Client: The target is an STAS domain-containing protein from Streptomyces.
Target sequence: MLVSHALKDGVLHLRLLRELDVTSRAAAALEIEAIVSAYRPGRVLLEFPTPCPSPASFSALARARRMCASLGIALTASGPGSVPLQAPGSAPPARTA
Starting antibody, heavy-chain then light-chain variable domain, each numbered sequentially: VH: QVQLQQSGPEVVKPGASVKMSCKASGYTFTGGDIHWVRQKPGQGLDWIGYILPAAGYADYDEKFKGKATLTSDTSTSTAYMELSSLRSEDTAVYYCARLERPPNPSQAFDYWGQGTLVTVSS VL: DIVMTQSPDSLAVSLGERVTMNCKSSQSLFWSSFNKNFLAWYQQKPGQSPKLLIYWASTRASGVPDRFSGSGSGTDFTLTISSVQAEDVAVYYCQQSLTGYTFGGGTKLEIK

Backbone model:
């Protein structure tokens, strides 16, 4: 199990439980797709364990975005506590207190 | 009213398999998760895994991968668990439980079946 | 994996006494999107299935008597029974549901 899920008011909240690697990215993507197809939400919020996803985690996000787009479902991704994600190869965000 | 009715007790020999059922009523079966929990005699609760009936997707706690197989039949609103290669330490009560449904995302098990006793005995 | 630790393993009290029992998780159970701790308490009476008592650490499930209350946040949680009744003889389990689904070892309540 790689993803926690909870549905509230048509919004499906997903938490990726750990950073993915090449051995786990396909399993995580399939799990996300199964949960989305089972609940058919109006919107998805996907939370990553860090604001700087691994390449494998970013690949799983890209797959989830394509599936959601094909179904007309809005997807928003973030780091912990709704922190904005950093694109691969960008400087890490400055931490503020 | 929500009910989860489980199949009756099983007595089997080591090496056998069993398949037990959990029939849901009083709610839309395909709208959420069914979870399975083991309780060995005199012991606590162990989470086994879950199934999403609408997608036919199942996942498991690591120690039950290869031991348990979760399936469902949406036409009968029934979830199934098959346990394979049974040993004496698999003797337990096995519960099915419903994950609480929207609009309340508690992520708690609000309805439980009565349990299925599996006894593995020589 | 989140480890859930309950204490004490067992306790015996007189009718009408106030009882507390503790549950500790190895990681925070707070989910910021919901502003809730994803901890539940279950009661299992002898020979019965578990019954949900408390969810989100402190919210009573439907039909649960007011004498049951939950408190705590983050990693430390408490179940309180304000005035123990004879029918409260049971094992009480906590469960986290933020990262998978993990039960504590249980606290057995008996009447002296």
């Amino acid at each position: 199990m790689l993803v926690s899920h909870a549905l509230k008011d048509g919004v499906l909240h997903l938490r990726l439980l750990r950073e993915l690697d090449v051995t786990s990215r396909a399993a995580a993507a399939l799990e996300i797709e199964a949960i989305v197809s089972a609940y058919r939400p109006g919107r998805v919020l996907l939370e990553f364990p860090t604001p700087c996803p691994s390449p494998a985690s970013f690949s799983a996000l890209a797959r989830a975005r394509r599936m959601c787009a094909s179904l007309g479902i809005a997807l928003t991704a973030s780091g912990p506590g709704s922190v904005p994600l950093q694109a691969p190869g960008s400087a890490p965000p400055a931490r503020t207190a | 009213q929500v009910q989860l009715q489980q199949s009756g007790p099983e007595v089997v020999k080591p090496g056998a398999s069993v398949k037990m059922s959990c029939k849901a009523s009083g709610y839309t079966f395909t709208g959420g998760d069914i979870h399975w929990v083991r309780q060995k005699p005199g012991q606590g609760l162990d989470w086994i895994g879950y199934i999403l009936p609408a997608a036919g997707y199942a996942d498991y706690d690591e120690k039950f991968k290869g031991k348990a197989t979760l399936t469902s039949d949406t036409s009968t609103s029934t979830a199934y668990m098959e346990l394979s290669s049974l040993r004496s330490e698999d003797t337990a009560v096995y519960y099915c439980a419903r994950l609480e449904r929207p609009p309340n995302p508690s992520q708690a098990f609000d309805y439980w079946g009565q349990g299925t006793l599996v006894t593995v005995s020589s | 994996d989140i480890v859930m630790t309950q204490s004490p393993d067992s306790l015996a009290v007189s009718l009408g006494e106030r009882v507390t029992m503790n549950c500790k998780s190895s990681q925070s159970l707070f989910w910021s999107s919901f502003n809730k701790n994803f901890l539940a308490w279950y009661q299992q009476k002898p020979g019965q299935s578990p019954k949900l008592l408390i969810y989100w650490a402190s919210t009573r499930a439907s039909g649960v008597p007011d004498r049951f209350s939950g408190s705590g946040s983050g990693t430390d949680f408490t179940l309180t029974i304000s005035s123990v009744q004879a029918e409260d003889v049971a094992v009480y389990y906590c469960q986290q549901s933020l990262t998978g689904y993990t039960f504590g070892g249980g606290t057995k309540l008996e009447i002296k």
Structures and binding effects alike are computed, read from how a structure prediction model rates each interface, and nothing here is measured. Does heavy-chain Y50R/light-chain G100A give this antibody better affinity for the target than the starting design has?

Consultant: No, about equal predicted affinity, so the starting design stays the template. Heavy-chain Tyr50, in the second CDR loop, lies against the target's His5. Arg50 hydrogen-bonds to His5, reaches Met1 and forms a salt bridge with the target's Glu31, as opposite charges can. Meanwhile heavy-chain Asp33 loses its hydrogen bond to His5, which may offset the gain. Light-chain residue 100, in the third CDR loop, has only slight contact with the target either way.

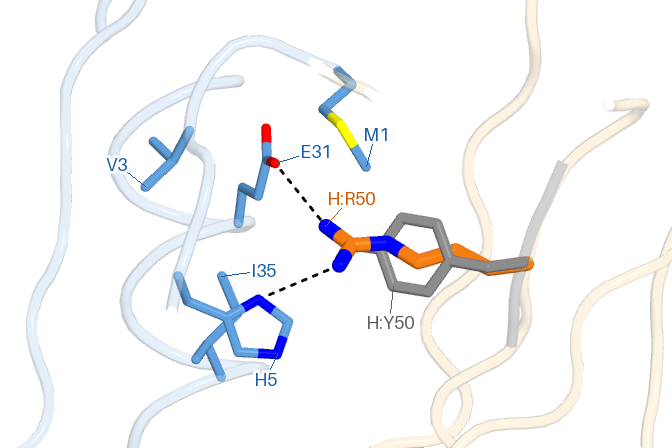
Heavy-chain Y50R, with the old side chain in gray, the new one in orange and target residues Met1, Val3, His5, Glu31 and Ile35 in blue. Only one of the repeated predictions is pictured each time, with dashes for its possible hydrogen bonds; a bond that most other predictions lack is treated as absent in the text.

Client: In what direction, if any, would heavy-chain Y50G/light-chain S32L move binding?

Consultant: Downward, and by a large predicted margin; the template is unchanged. Gly50 has no side chain to rest on His5, and that contact disappears. Asp33 also loses its hydrogen bond to His5, and heavy-chain Pro105 leaves the target's Lys8. Light-chain Ser32, in the first CDR loop, only grazes Glu47 and Gly81 of the target, while Leu32 sits firmly on Gly81. The likeliest reason for the drop is the hole left at position 50, though the pair is not separated here.

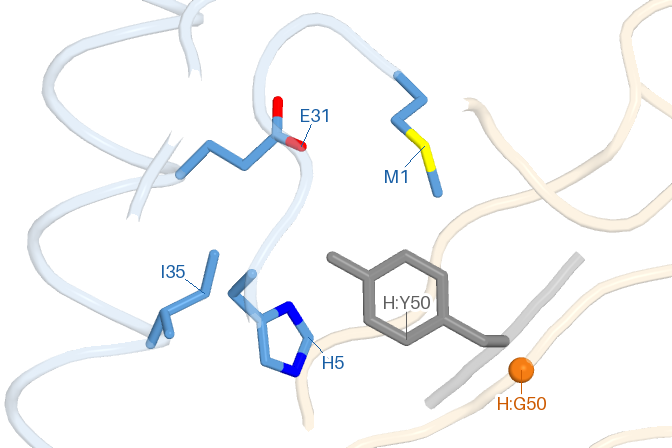
Heavy-chain Y50G beside target residues Met1, His5, Glu31 and Ile35.

Client: How does heavy-chain G32M/D33Y alter the way the antibody recognises the target?

Consultant: Recognition worsens greatly, by prediction, and the template stays. Both residues are in the first heavy-chain CDR loop. Asp33 hydrogen-bonds to the target's His5 and Tyr39; Tyr33 touches the same two residues but makes neither hydrogen bond. Met32 finds no lasting contact, where Gly32 at least brushes Tyr39. Losing the acid's polar contacts probably hurts, but the bulkier Met32 arrives at the same time and could share the blame.

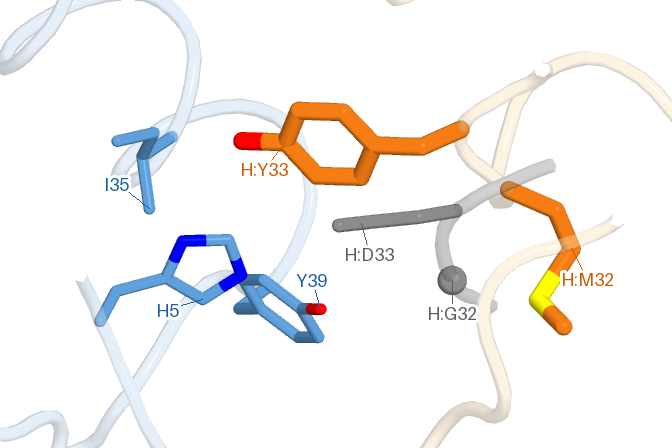
Heavy-chain G32M/D33Y beside target residues His5, Ile35 and Tyr39.

Client: Would light-chain S32K/F34I leave the antibody binding the target any differently from the template?

Consultant: No, essentially no differently, as modelled, and the template is kept. Both swaps fall in the first light-chain CDR loop. Phe34 lies against the target's Ala6, Lys8 and His13. Ile34 keeps Lys8 and His13 but gives up Ala6, while Lys32 settles on Gly81. Ile is still greasy, which may be why the smaller side chain is tolerated.

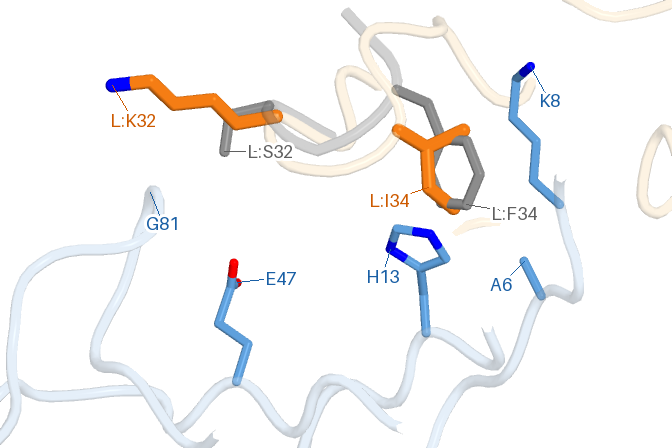
Light-chain S32K/F34I beside target residues Ala6, Lys8, His13, Glu47 and Gly81.

Client: How would heavy-chain L52Y/A54G/Q107M with light-chain W31F change engagement with the target?

Consultant: It weakens engagement severely, the model predicts, so the template holds. The variant has no reliable predicted placement, so only the old contacts can be discussed. Leu52 rests on the target's Ile35, Ala38 and Tyr39, and Ala54 on Ala38. The Gln107 side chain hydrogen-bonds to the backbone of His5, which Met cannot do. Light-chain Trp31 spans Ser4, His5, Ala6, His13 and Arg15, and Phe is smaller. Any of the four swaps could be responsible.

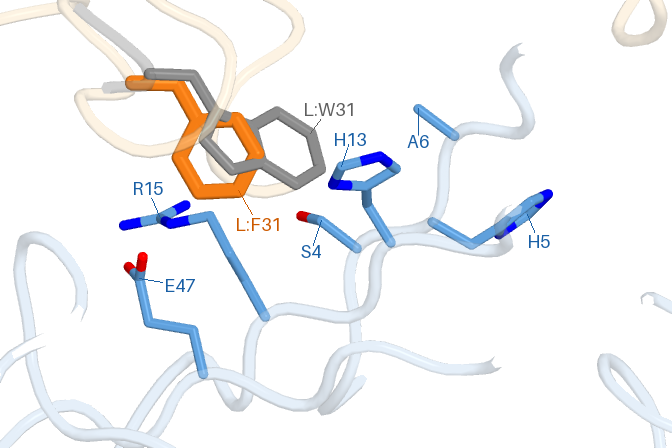
Light-chain W31F, laid onto the earlier design's pose, beside target residues Ser4, His5, Ala6, His13, Arg15 and Glu47.

Client: True or false: heavy-chain L52P/P102L would boost affinity for the target.

Consultant: False; predicted affinity goes down sharply, and the template remains. Again the model offers no dependable pose. Leu52 is the greasy contact to the target's Ile35, Ala38 and Tyr39, and Pro is both smaller and more rigid. Pro102, in the third heavy-chain CDR loop, touches the target's Leu7. The loss of Leu52 is a plausible cause, but the variant doesn't isolate it.

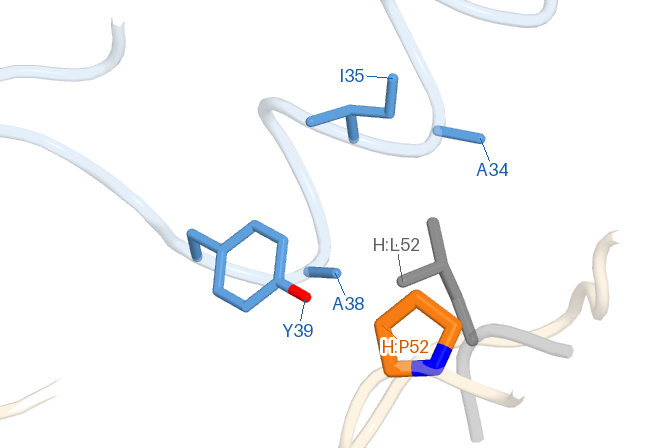
Heavy-chain L52P beside target residues Ala34, Ile35, Ala38 and Tyr39.

Client: Does heavy-chain E100R/P105S give better affinity than the template has?

Consultant: Yes, better predicted affinity, and this variant becomes the template. Residue 100 has no steady target contact before or after. Pro105 rests on the target's Lys8, whereas Ser105 moves to Ala6 and Leu7 and pairs backbone to backbone with Leu7. Pro lacks the backbone N-H that other residues offer, so lifting that limit may help. Light-chain Trp31 also gains Leu14, and Phe34 gains Leu7. The contacts point to position 105, but E100R comes along untested on its own.

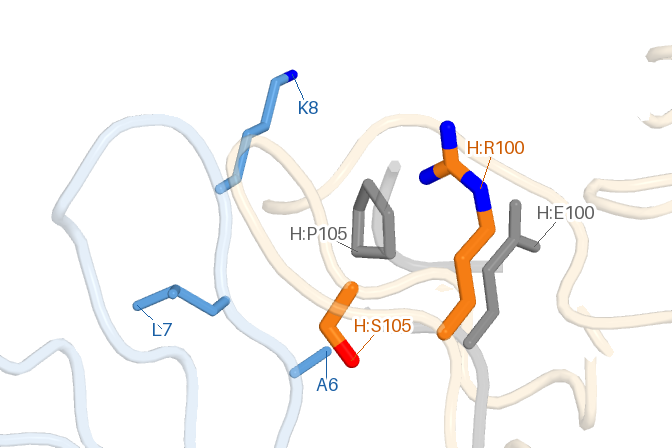
Heavy-chain E100R/P105S beside target residues Ala6, Leu7 and Lys8.

Client: In what direction would heavy-chain D59Y with light-chain W31D/S33R/F34W move binding?

Consultant: Downward, a large predicted fall, and the template is not replaced. No trustworthy pose comes out, so the new contacts are unknown. At risk are the hydrogen bond from the Asp59 side chain to the backbone of the target's Met1, the broad surface of light-chain Trp31, the Ser33 hydrogen bond to His13, and Phe34's contacts with Ala6, Leu7, Lys8 and His13. Replacing Trp31 with a small, charged Asp probably costs much of the greasy contact, but four swaps at once leave the cause open.

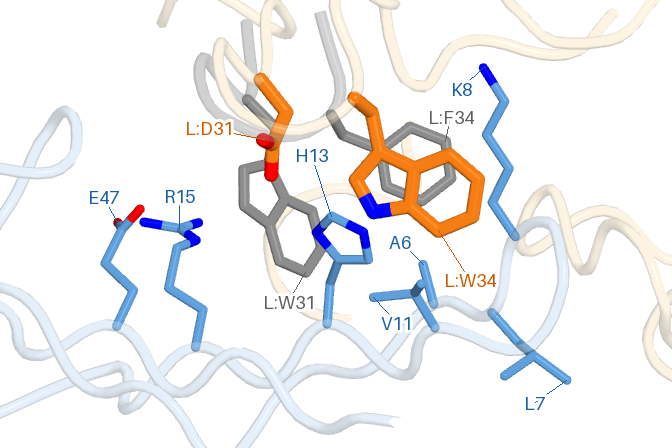
Light-chain W31D/F34W beside target residues Ala6, Leu7, Lys8, Val11, His13, Arg15 and Glu47.

Client: How does heavy-chain D33E/P102G alter recognition of the target?

Consultant: Recognition improves, as computed, and this variant is the new template. Glu33 keeps the acid and its hydrogen bonds to the target's His5 and Tyr39, and its longer side chain also rests on Tyr39. Gly102 gives up Pro102's contact with Leu7. Nearby, heavy-chain Asn104 gains a hydrogen bond to the target's Asp9, and the Ser105 side chain gains one to the backbone of Leu7. The longer acid may help, but the two swaps can't be credited separately.

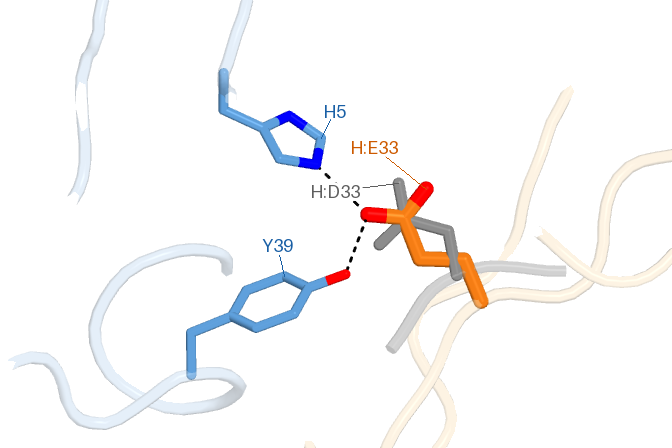
Heavy-chain D33E beside target residues His5 and Tyr39.

Client: Would heavy-chain Y50F/S105G leave the antibody binding any differently from the template?

Consultant: No, essentially no differently by prediction, so the template carries on. Phe50 keeps to the target's His5 but drops Met1, which suggests that the ring matters more than the hydroxyl. Gly105 loses every steady contact Ser105 makes with Ala6 and Leu7, and Asn104 lets go of Lys8 and Asp9. In return, heavy-chain Arg101 swings onto His5 with new hydrogen bonds, which may make up the difference.

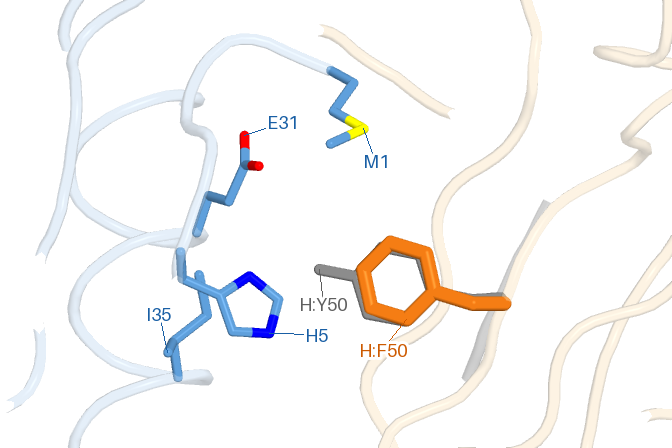
Heavy-chain Y50F beside target residues Met1, His5, Glu31 and Ile35.

Client: How would light-chain F38L/G100F change engagement with the target?

Consultant: It weakens engagement, plainly though not drastically, in the model's estimate; the template stays. Phe38, in the first light-chain CDR loop, touches the target's Ala6, and the smaller Leu38 does not. Phe100 gains Met1 and Leu17, but light-chain Tyr101 loses Met1 and heavy-chain Asn104 loses its hydrogen bond to Asp9. The bulk at position 100 may be crowding its neighbours, though either swap could account for the decline.

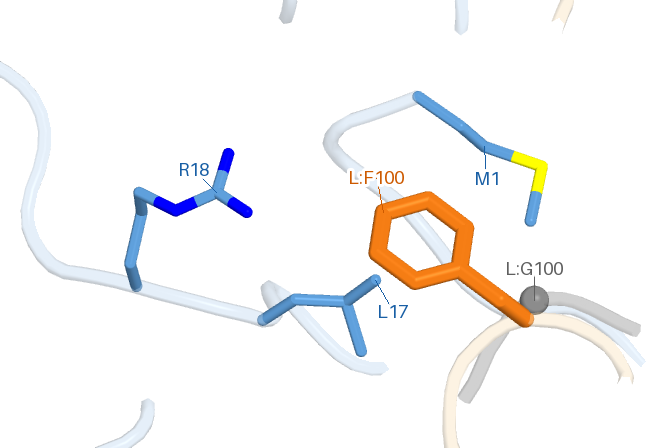
Light-chain G100F beside target residues Met1, Leu17 and Arg18.

Client: True or false: heavy-chain A54R/R101F/P103R/N104E would boost affinity for the target.

Consultant: True, predicted affinity goes up, and this variant takes over as the template. Ala54 only rests on the target's Ala38. Arg54 keeps that contact, hydrogen-bonds to Ala38's backbone and reaches Arg40, despite the like charge there. Phe101 covers Ala38 and Tyr39, where Arg101 has no steady contact. Arg103 keeps Pro103's backbone pairing with Asp9 and adds a salt bridge to it. Glu104 loses Asn104's hydrogen bond to Asp9. Opposite charges at 103 are a likely help, but the four swaps are not separated.

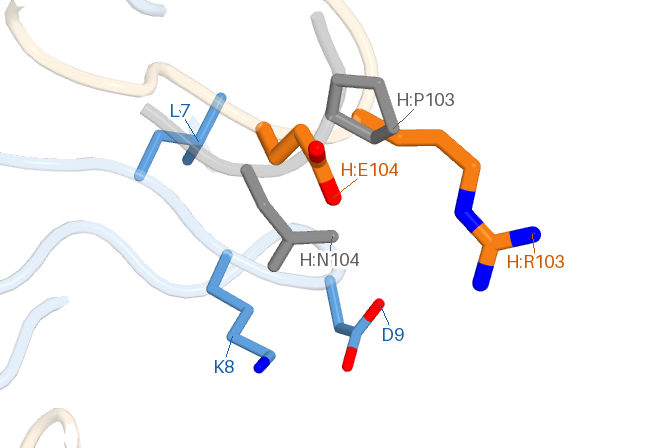
Heavy-chain P103R/N104E beside target residues Leu7, Lys8 and Asp9.

Client: Does heavy-chain R54E/A55E/G102P with light-chain S33D give better affinity than the template has?

Consultant: No, much poorer predicted affinity, and the template is retained. The model finds no convincing placement. Arg54 holds Ala38 and Arg40 of the target, and Ala55 sits against Ala34. Two acids side by side replace them, near the target's own Glu31, so repulsion is a fair guess. Gly102 and light-chain Ser33 make only faint contact beforehand, and their swaps can't be ruled out as contributors.

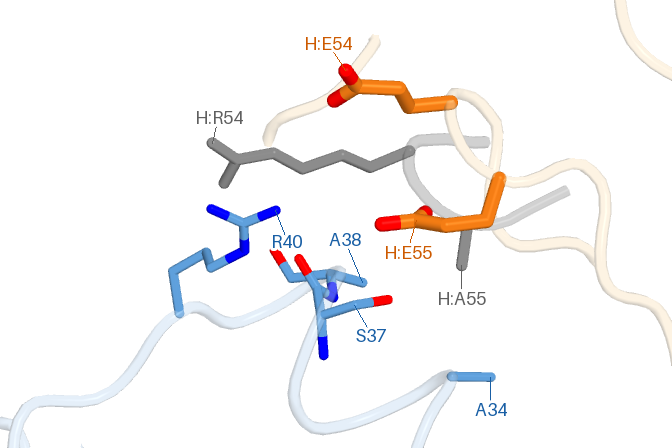
Heavy-chain R54E/A55E, laid onto the earlier design's pose, beside target residues Ala34, Ser37, Ala38 and Arg40.

Client: In what direction would heavy-chain Y57P/light-chain F38R move binding?

Consultant: Downward, again by a wide predicted margin, and the template stands. Tyr57, in the second heavy-chain CDR loop, lies against the target's Glu31 and Ala34; the smaller Pro57 keeps only Ala34. Around it, Arg54 leaves the side of Ala38, Ala55 leaves Ala34, and Asp59 loses its hydrogen bond to Met1's backbone. Light-chain Arg38 trades Phe38's contact with Ala6 for hydrogen bonds to Ser4 and the backbone of His5. Those new bonds evidently don't compensate, though which swap does more harm is unclear.

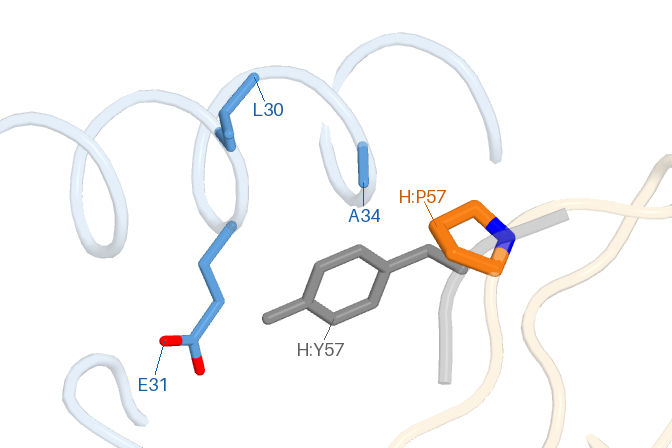
Heavy-chain Y57P beside target residues Leu30, Glu31 and Ala34.

Client: How does heavy-chain Y57L/R103Y alter recognition?

Consultant: Recognition worsens, by a plain predicted step, and the template is kept. Leu57 holds Ala34 but not Glu31. Tyr103 keeps the backbone pairing with the target's Asp9 and rests against it, yet it has no positive charge to replace Arg103's salt bridge. Leu52 also loses Ala34. Both lost side-chain contacts may matter, and the variant doesn't weigh them.

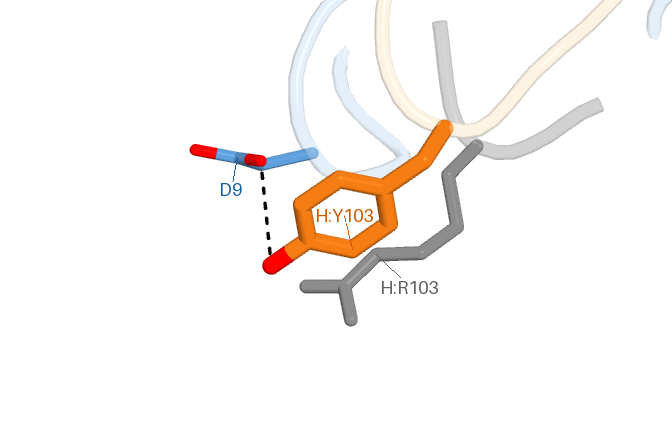
Heavy-chain R103Y beside target residue Asp9.

Client: Would heavy-chain E33D/Y57L/F101S with light-chain T99I leave the antibody binding any differently from the template?

Consultant: Yes, far more weakly, according to the prediction, so the template is unchanged. Asp33 keeps the hydrogen bond to His5 but not the one to Tyr39. Leu57 shifts to Ile35, leaving Glu31 and Ala34. Ser101 is too small and polar to replace Phe101 on Ala38 and Tyr39, and finds no steady contact. Light-chain Ile99 cannot keep Thr99's side-chain hydrogen bond to Arg15. A new salt bridge from Glu104 to Lys8 doesn't rescue it. The losses are spread out, so no single swap takes the blame.

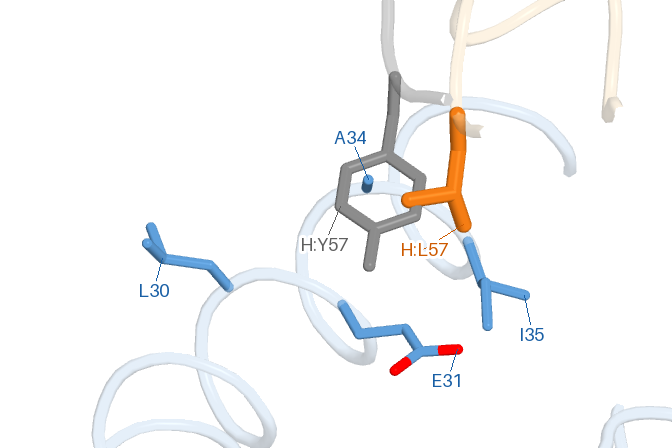
Heavy-chain Y57L beside target residues Leu30, Glu31, Ala34 and Ile35.

Client: Which design is the overall best, and what does this target want from a binder?

Consultant: The best is the variant that brings in heavy-chain A54R/R101F/P103R/N104E on top of D33E/P102G and E100R/P105S. Its predicted binding is far stronger than the starting design's, and its light chain is unchanged.
Final heavy-chain and light-chain sequences: VH: QVQLQQSGPEVVKPGASVKMSCKASGYTFTGGEIHWVRQKPGQGLDWIGYILPRAGYADYDEKFKGKATLTSDTSTSTAYMELSSLRSEDTAVYYCARLRFGRESSQAFDYWGQGTLVTVSS VL: DIVMTQSPDSLAVSLGERVTMNCKSSQSLFWSSFNKNFLAWYQQKPGQSPKLLIYWASTRASGVPDRFSGSGSGTDFTLTISSVQAEDVAVYYCQQSLTGYTFGGGTKLEIK

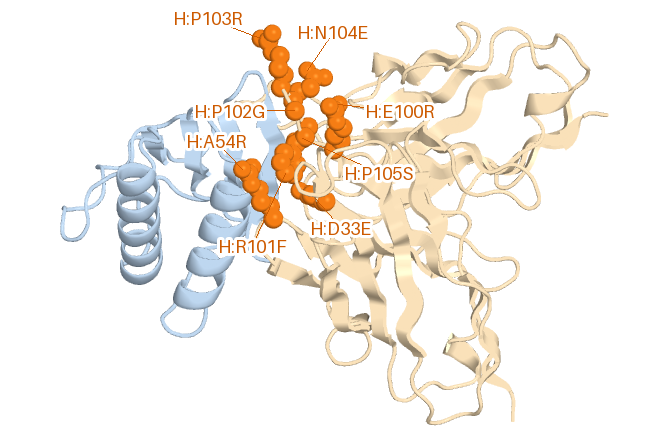
The whole final complex, with the target in pale blue, the antibody in pale orange and the side chains that differ from the start as orange spheres.

The predictions favor an acid at heavy-chain 33, facing the target's His5 and Tyr39, and a sizeable side chain at 50, where Tyr, Arg and Phe come out level in their pairs and Gly does not. Along the target's 31 to 40 stretch, they favor keeping Leu52 and Tyr57, since every variant that changes either one falls, always alongside other swaps. Arg54 and Phe101 arrive together in an improved variant, and those with Glu54 or Ser101 do much worse.

Near Asp9, a positive Arg103 looks useful. At 105, Ser comes in with a gain over Pro, and Gly holds level in its pair. On the light chain, Trp31 and Phe38 look best left alone. Position 34 accepts Ile, and position 100 seems to prefer a small residue. What to avoid, on these predictions, is shrinking the greasy contacts, placing acids at 54 and 55, or adding bulk at light-chain 100. Most of these lessons come from combined swaps, so they're leads to test one at a time.